The target was a type II toxin-antitoxin system RelE/ParE family toxin from Gammaproteobacteria.

Target sequence: MSSKYKIRKKALMDLEKIWLYTFNHWGVEQADDYVRLITDKFEWLAENPKAGQPRHEIKSGYLSALAGSHLIFYKLTRHQPDIVSVIHQKADISSRVGSPKEKFLP

Starting antibody Fv, numbered sequentially along its heavy (H:) and light (L:) chains: VH: QVQLVQSGAEVKKPGSSVKVSCKASGYTFTSYPIHWVRQAPGQGLEWMGIINTLFGFAYYNQRFKGRVTITADESTSTAYMELSSLRSEDTAVYYCARSGNPRSPLAYWGQGTLVTVSS VL: DIVMTQTPLSLSVTPGQPASISCRSSQSLLDKLDEENLHWYLQKPGQSPQLLIYKASNRASGVPDRFSGSGSGTDFTLKISRVEAEDVGVYYCMQTVEDSYTFGQGTKLEIK

Here is the predicted structure of the unmutated complex.
Amino acid sequence: MSSKYKIRKKALMDLEKIWLYTFNHWGVEQADDYVRLITDKFEWLAENPKAGQPRHEIKSGYLSALAGSHLIFYKLTRHQPDIVSVIHQKADISSRVGSPKEKFLP
Amino acid sequence: QVQLVQSGAEVKKPGSSVKVSCKASGYTFTSYPIHWVRQAPGQGLEWMGIINTLFGFAYYNQRFKGRVTITADESTSTAYMELSSLRSEDTAVYYCARSGNPRSPLAYWGQGTLVTVSS
Amino acid sequence: DIVMTQTPLSLSVTPGQPASISCRSSQSLLDKLDEENLHWYLQKPGQSPQLLIYKASNRASGVPDRFSGSGSGTDFTLKISRVEAEDVGVYYCMQTVEDSYTFGQGTKLEIK
Repeated sequence: MSSKYKIRKKALMDLEKIWLYTFNHWGVEQADDYVRLITDKFEWLAENPKAGQPRHEIKSGYLSALAGSHLIFYKLTRHQPDIVSVIHQKADISSRVGSPKEKFLP
Repeated sequence: QVQLVQSGAEVKKPGSSVKVSCKASGYTFTSYPIHWVRQAPGQGLEWMGIINTLFGFAYYNQRFKGRVTITADESTSTAYMELSSLRSEDTAVYYCARSGNPRSPLAYWGQGTLVTVSS
Repeated sequence: DIVMTQTPLSLSVTPGQPASISCRSSQSLLDKLDEENLHWYLQKPGQSPQLLIYKASNRASGVPDRFSGSGSGTDFTLKISRVEAEDVGVYYCMQTVEDSYTFGQGTKLEIK
């Protein structure tokens, strides 16, 4: 089957951090469920590619959508979502995602 | 019917590596993580780590970090555990296991794979 | 790591008599979802471990009702109301409240 969306290495690394954080705090069931919640949103965006909020202030052509406590940042190529990053919603104002100086939650 | 079938026994020299396979059947492989647990002869059980089989995210017991690598291959429904820099104390039976219905960890176990490390 | 301590380490029981195995943890196994993350396994001679009890008191599928689990916090107990010959093996408790899961050292049950 052809993929309904693309996922960049950065976004996959973001999902890994989220999975590890959730696993360490709530256990494996919660970690799997939460990552699935996010990836279900990727599939939903494949069916609704223009539904995200335009984020031109960040970069031309970027859109974002909320899943749980995280924002999914993506672009469109021929109506296919290209998942760029997954960033905690409180960190989207900061340019220092993953910085030790912030009390960042993945 | 959930089944986990592991590769056969191995004899290894100190300093080498071993890779044990765990082929899953009877369920959707990517829907459940796979754990690895070992048991030295006459000893208790020791948890080694876990892999999320959909994306390959792995987490390791700190006692093994740096020597163990857990991977999964969705196309063959197979998980792998590789242990490097083998020592004689790594002689053990190695098990893969899957969680059961929600809240029941390590409900399904493979048959075990004996790895013997001797000079 | 959470240390799991089982007592006794060995138990010899006359068939039909009860048995009790204790498991103590070095810290509470209660999670933020109010569940006790303590589980019991039996490893019969020459076999893989099998799940008996999960979340302190829930019997796994196919486990006879003569097996029961209880306890909370740091103190947990597995009881067998009437020991049968097929119950021979090593019993392990395991915690899953922290990311490095740990087992007790095991309790060997034998028939007298």

All structures and binding outcomes here were computational estimates, and none was measured.

The first mutant put asparagine in place of H:Arg103, a CDR-H3 residue whose backbone formed a hydrogen bond to the target's Glu29 (target residues carry no prefix). The substitution was predicted to weaken binding, so the starting design stayed. The mutant could not be placed reliably on the target, but arginine's positive charge may have suited the acidic surface around Glu29 and Asp33.

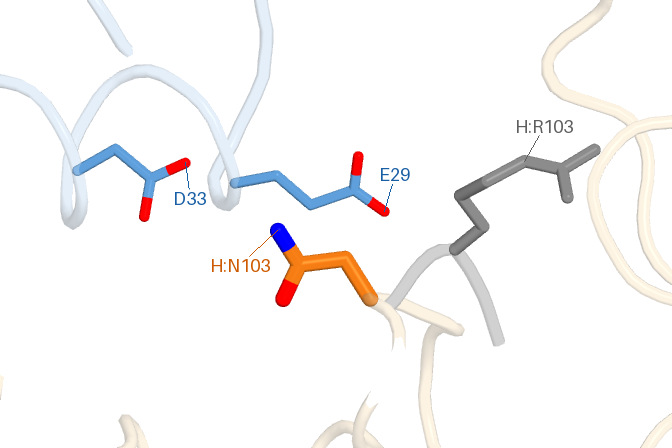
Asparagine (orange) in place of H:Arg103 (gray), with the target's Glu29 and Asp33 (blue). These views use one predicted model apiece and draw its polar contacts as dashes; the text goes by what most predictions agree on, which may be fewer bonds.

Histidine was tried in place of H:Phe57, whose ring reached from CDR-H2 to lie against Leu12, Leu15, Glu16 and Trp19. This mutant was far inferior by the score, and its contacts were uncertain. Histidine is aromatic but smaller and more polar, probably a poor match for this largely hydrophobic helix face.

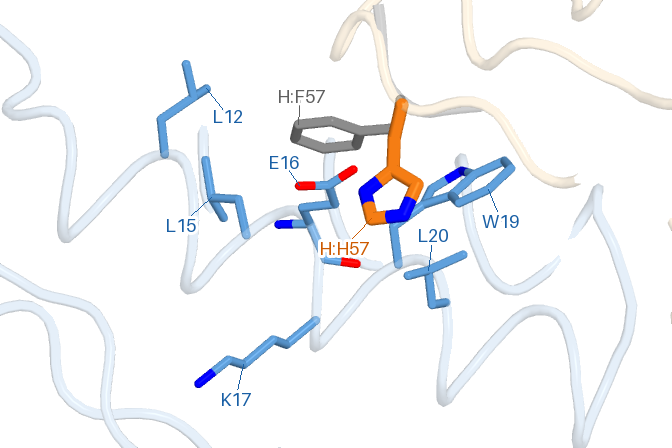
Histidine in place of H:Phe57, overlaid on the earlier pose beside Leu12, Leu15, Glu16 and Trp19.

In CDR-H3, alanine went in place of H:Pro102, which only grazed Glu29. The change was predicted to be harmful. No dependable pose emerged, and so slight a contact explained little; proline's rigidity may have helped to shape the loop.

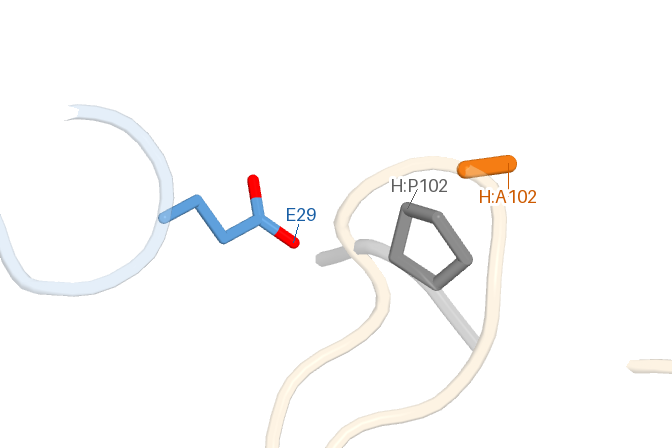
Alanine in place of H:Pro102, near Glu29.

Another mutant had arginine in place of the same H:Pro102 beside Glu29. Predicted binding was about unchanged, and proline was retained. The arginine packed against Asp33 and formed a salt bridge with it, but also came close to the positive Arg36. That repulsion, or the loss of proline's rigidity, may have cancelled the gain.

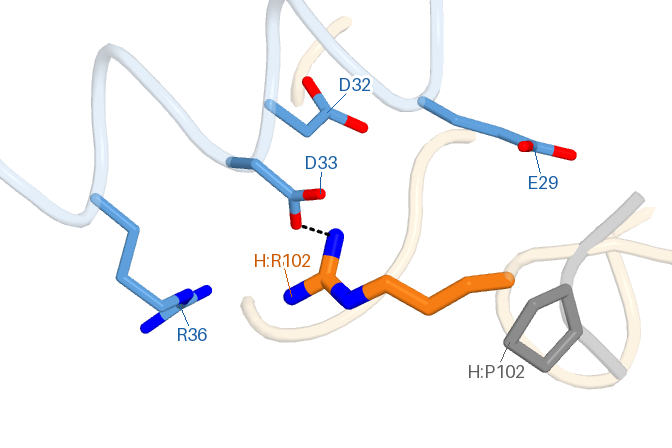
Arginine in place of H:Pro102, with Glu29, Asp32, Asp33 and Arg36.

Two substitutions came together: asparagine in place of H:Ser31, which brushed Arg36 from CDR-H1, and leucine in place of H:Phe55, which rested on Leu12, Val35 and Thr39 from CDR-H2. The pair was predicted to improve binding, and this became the best design so far. H:Asn31 formed a hydrogen bond to Arg36, while H:Leu55 kept Val35 and Thr39 but gave up Leu12. The longer polar side chain may have reached Arg36 more easily, though neither substitution could be credited alone.

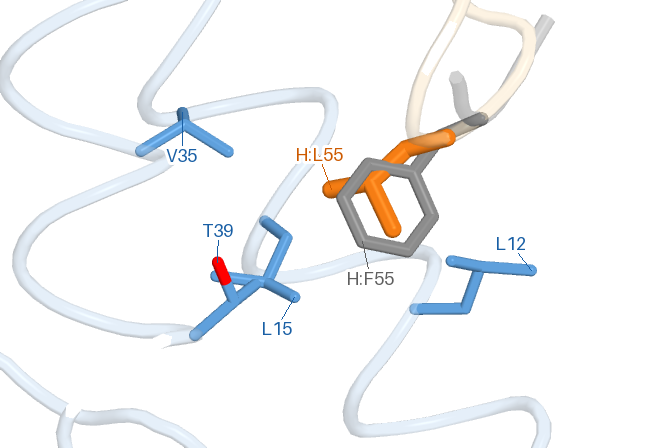
Leucine in place of H:Phe55, with Leu12, Leu15, Val35 and Thr39.

On that background, methionine was put in place of H:Phe57, still seated on Leu12, Leu15, Glu16 and Trp19. It was predicted to destabilize the complex severely, and no trustworthy arrangement was found. Methionine is hydrophobic but flexible, which suggested that this patch also needed the shape of a flat, rigid ring.

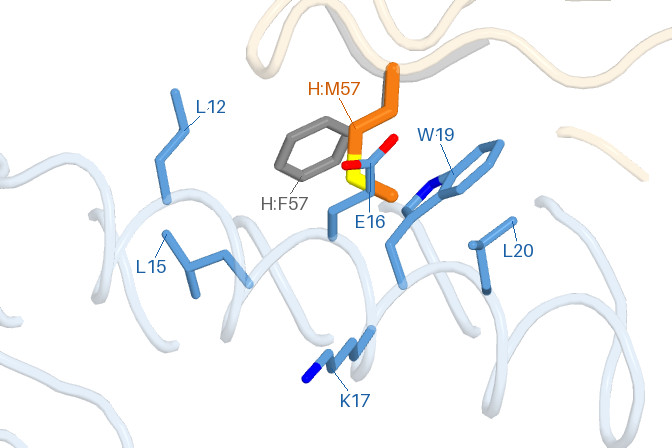
Methionine in place of H:Phe57, overlaid on the earlier pose beside Leu12, Leu15, Glu16 and Trp19.

Next came aspartate in place of H:Ser99, a CDR-H3 residue with no consistent contact with the target. This was predicted to strengthen binding greatly and was carried forward. H:Asp99 made no steady contact either, so the contacts did not explain the gain. An indirect effect on the loop's conformation was one possibility.

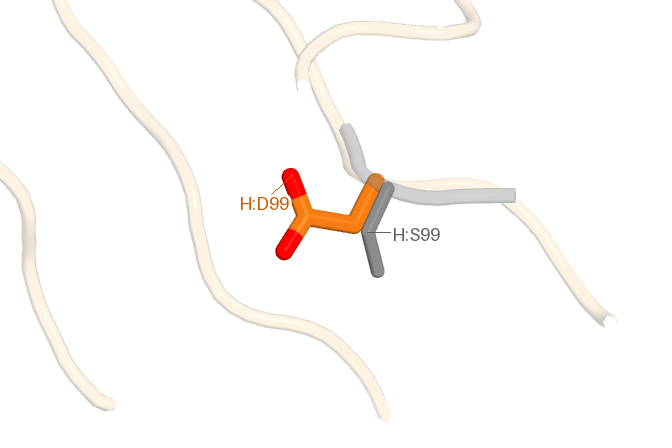
Aspartate in place of H:Ser99, with no target residue near enough to draw.

Asparagine was then tested in place of H:Leu55, which lay against Val35 and Thr39. By the score, the mutant was far inferior to the best design so far, and its pose was unresolved. Asparagine is close to leucine in size, so polarity was the likely problem at a site that had accommodated two hydrophobic side chains.

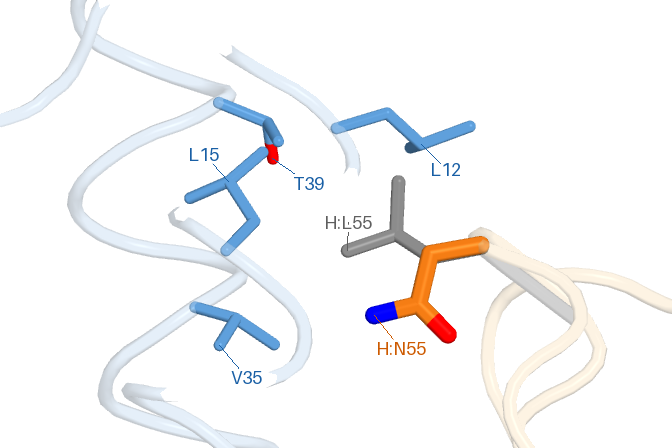
Asparagine in place of H:Leu55, overlaid on the earlier pose beside Leu12, Leu15, Val35 and Thr39.

In CDR-H1, serine went in place of H:Pro33, which made only glancing contact with Asp32. The substitution was predicted to impair binding. The serine did form a hydrogen bond to Asp32, but such a bond largely replaces bonds to water, and it may not have repaid the loss of proline's stiff, nonpolar ring.

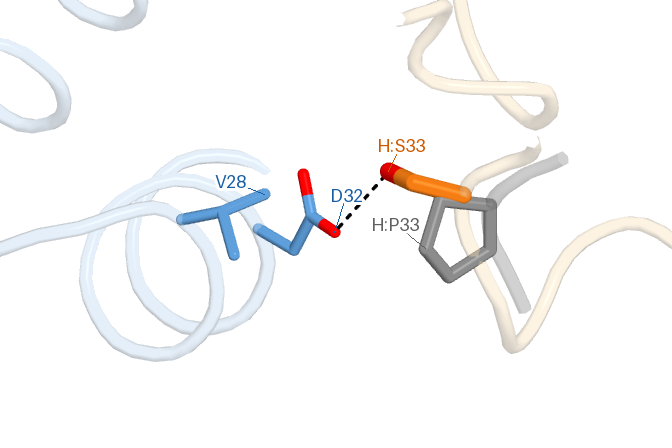
Serine in place of H:Pro33, with Val28 and Asp32.

On the light chain, alanine was put in place of L:Asp99, which leaned on Phe23 from CDR-L3. Predicted to be helpful, the substitution joined the best design so far. L:Ala99 still packed against Phe23, and a methyl group was probably a better neighbour for that ring than a carboxylate, which is costly to shield from water.

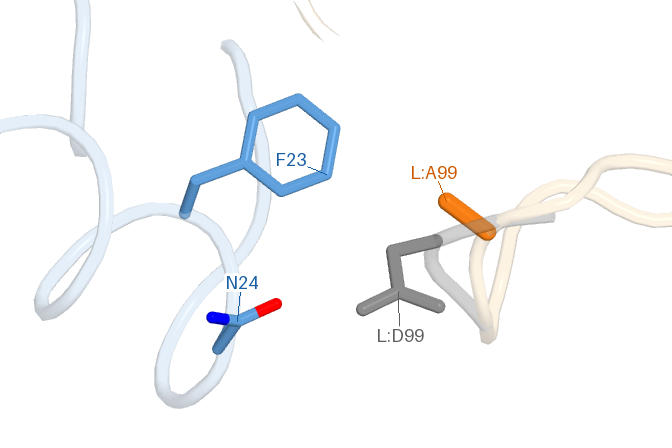
Alanine in place of L:Asp99, with Phe23 and Asn24.

Threonine was tried in place of L:Lys32, a CDR-L1 residue that lay along His25 and Trp26 and donated a hydrogen bond to the His25 backbone. Binding was predicted to weaken sharply. The threonine made a hydrogen bond to Trp26 but lost both the packing and the backbone bond. It was probably too short to do lysine's two jobs, covering the rings with a hydrocarbon stem while reaching the backbone with a polar tip.

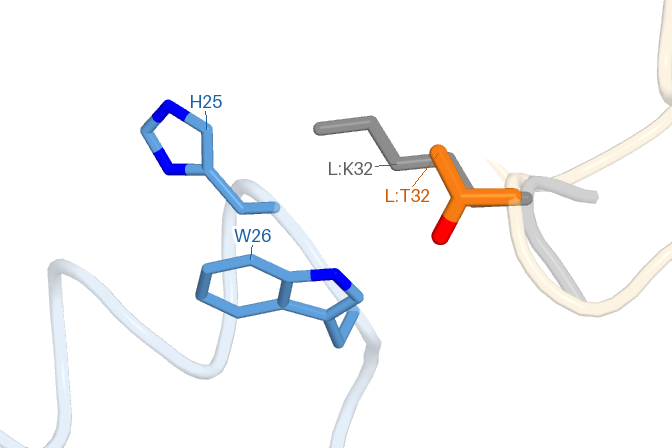
Threonine in place of L:Lys32, with His25 and Trp26.

The next mutant carried asparagine in place of H:Phe57, the ring covering Leu12, Leu15, Glu16 and Trp19. It was predicted to be very harmful. Its contacts could not be assigned with confidence, but a small polar amide would presumably have left much of that nonpolar surface uncovered.

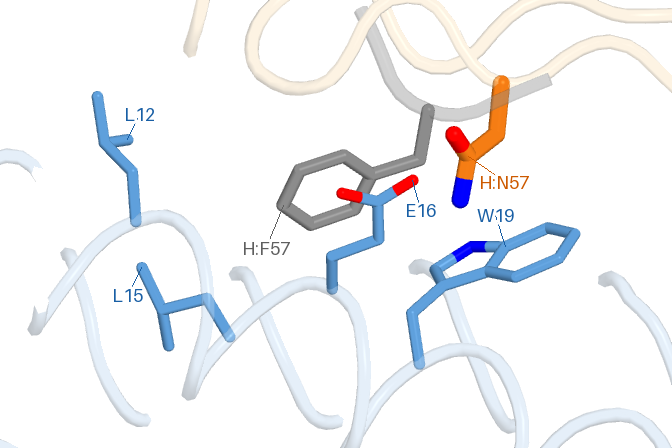
Asparagine in place of H:Phe57, with Leu12, Leu15, Glu16 and Trp19.

A double mutant in CDR-H2 combined tryptophan in place of H:Ile50, which touched Phe23 and Val28, with phenylalanine in place of H:Tyr59, which touched Trp19, Leu20 and Phe23. Together they were predicted to destabilize the complex greatly, and the binding geometry was left in doubt. The bulky tryptophan may have crowded the interface, or the tyrosine hydroxyl may have mattered; the two effects could not be separated.

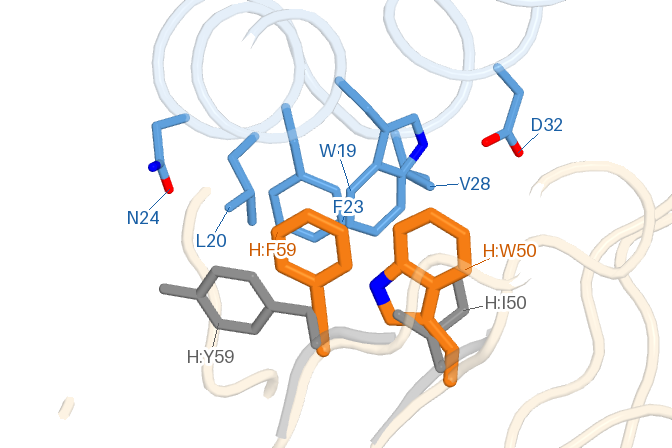
Tryptophan in place of H:Ile50 and phenylalanine in place of H:Tyr59, overlaid on the earlier pose beside Trp19, Leu20, Phe23 and Val28.

Leucine in place of H:Pro33, at the edge of Asp32, was paired with serine in place of H:Asn52, a CDR-H2 residue that packed against Trp19 and formed a hydrogen bond to Asp32. The combination was predicted to be harmless but no real improvement, and it was not kept. H:Leu33 lay against Val28 and Asp32, while H:Ser52 preserved both of asparagine's interactions. Elsewhere, H:Leu54 met Arg36, H:Arg103 gained a salt bridge to Asp33, and H:Leu55 exchanged Val35 and Thr39 for Leu12. The gains and losses apparently balanced.

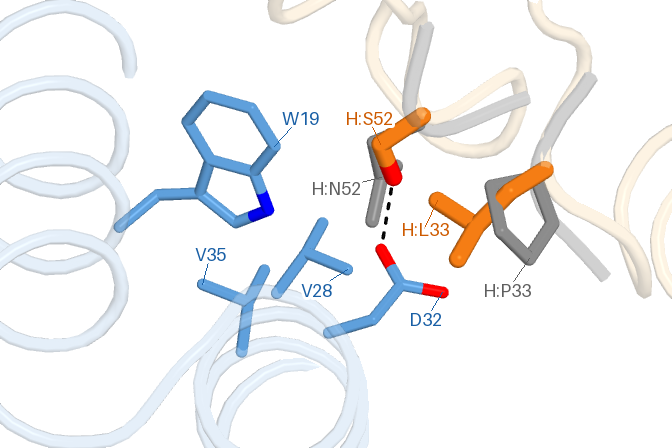
Leucine in place of H:Pro33 and serine in place of H:Asn52, with Trp19, Val28, Asp32 and Val35.

Tyrosine in place of H:Phe57 added a hydroxyl to the ring that sat on Leu12, Leu15, Glu16 and Trp19. It was predicted to impair binding severely. The tyrosine formed hydrogen bonds to the backbone of Leu12 and Glu16 and still packed against Leu15, Glu16 and Trp19, though no longer against Leu12. Backbone groups in a helix usually have partners already, so the new bonds may have been worth less than the cost of burying a hydroxyl and disturbing the fit.

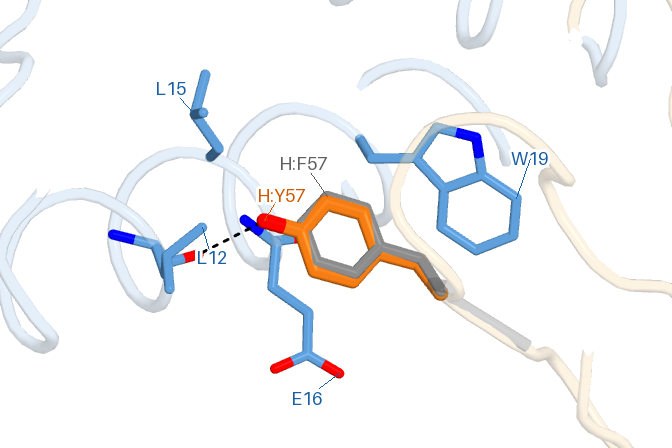
Tyrosine in place of H:Phe57, with Leu12, Leu15, Glu16 and Trp19.

Arginine went in place of H:Tyr59, which spanned Trp19, Leu20 and Phe23. By the score this was about level with the best design so far, so tyrosine stayed. The arginine kept Trp19 and Phe23, lost Leu20 and added a hydrogen bond to Asn24. Its long stem and flat guanidinium group, which pair well with aromatic rings, probably stood in for the tyrosine ring.

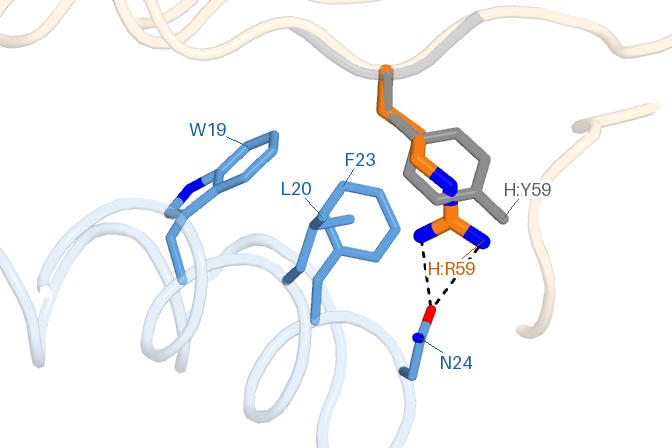
Arginine in place of H:Tyr59, with Trp19, Leu20, Phe23 and Asn24.

Methionine in place of H:Phe57 was tried again, now alongside H:Asp99 and L:Ala99, with the original ring still on Leu12, Leu15, Glu16 and Trp19. Once more it was predicted to weaken binding greatly, and no reliable pose resulted. The gains elsewhere had apparently not made the ring dispensable.

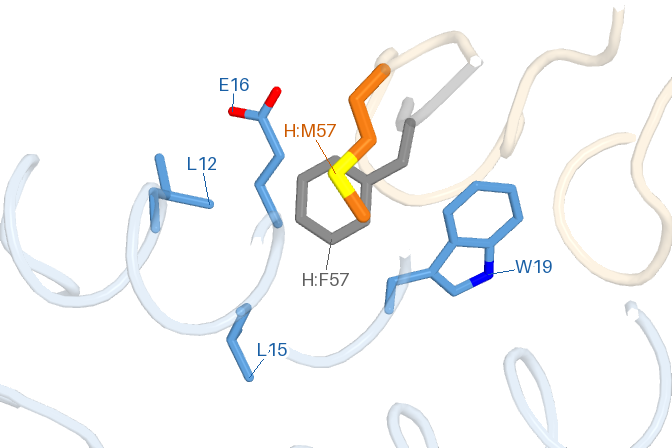
Methionine in place of H:Phe57, with Leu12, Leu15, Glu16 and Trp19.

The best design overall carried H:Asn31, H:Leu55, H:Asp99 and L:Ala99. It was far superior to the start by the score, and its interface was predicted with confidence.

Final sequence: VH: QVQLVQSGAEVKKPGSSVKVSCKASGYTFTNYPIHWVRQAPGQGLEWMGIINTLLGFAYYNQRFKGRVTITADESTSTAYMELSSLRSEDTAVYYCARDGNPRSPLAYWGQGTLVTVSS VL: DIVMTQTPLSLSVTPGQPASISCRSSQSLLDKLDEENLHWYLQKPGQSPQLLIYKASNRASGVPDRFSGSGSGTDFTLKISRVEAEDVGVYYCMQTVEASYTFGQGTKLEIK

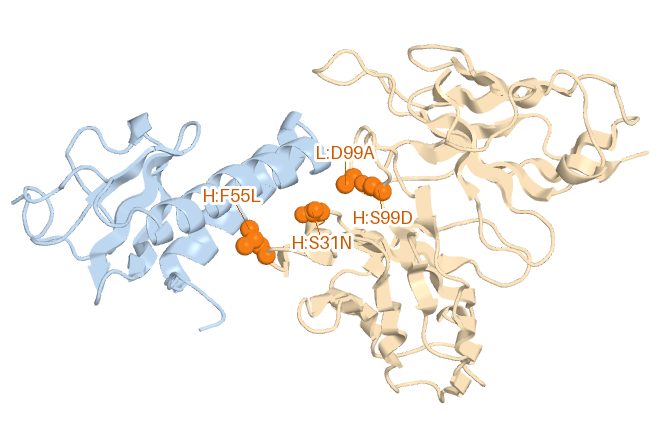
The whole final complex, with the target in pale blue, the binder in pale orange and the side chains that differ from the start as orange spheres.

Against this helical surface, the predictions favored a hydrophobic core supplied by CDR-H2. The clearest preference was for H:Phe57 on Leu12, Leu15, Glu16 and Trp19. Around it lay a nonpolar H:Leu55 on Val35 and Thr39, H:Ile50 on Phe23 and Val28, and a long side chain with a flat end, tyrosine or arginine, at H:59 over Trp19 and Phe23. Polar partners met the charged residues, with H:Asn52 bonded to Asp32, and H:Asn31 and the H:Thr30 backbone to Arg36. In CDR-H3, the predictions preferred arginine at H:103 beside Glu29 and, for reasons the contacts left open, aspartate at H:99. On the light chain they favored the long L:Lys32 along His25 and Trp26, next to L:Leu33 on Trp26 and Gln30, and a small, uncharged L:Ala99 against Phe23.

The predictions disfavored every replacement tried for H:Phe57, a polar amide at H:55, a short side chain at L:32, and tryptophan at H:50 combined with phenylalanine at H:59. They also argued against trading H:Pro33 or H:Pro102 for a small residue, and against giving up well-fitted packing for the sake of a new hydrogen bond.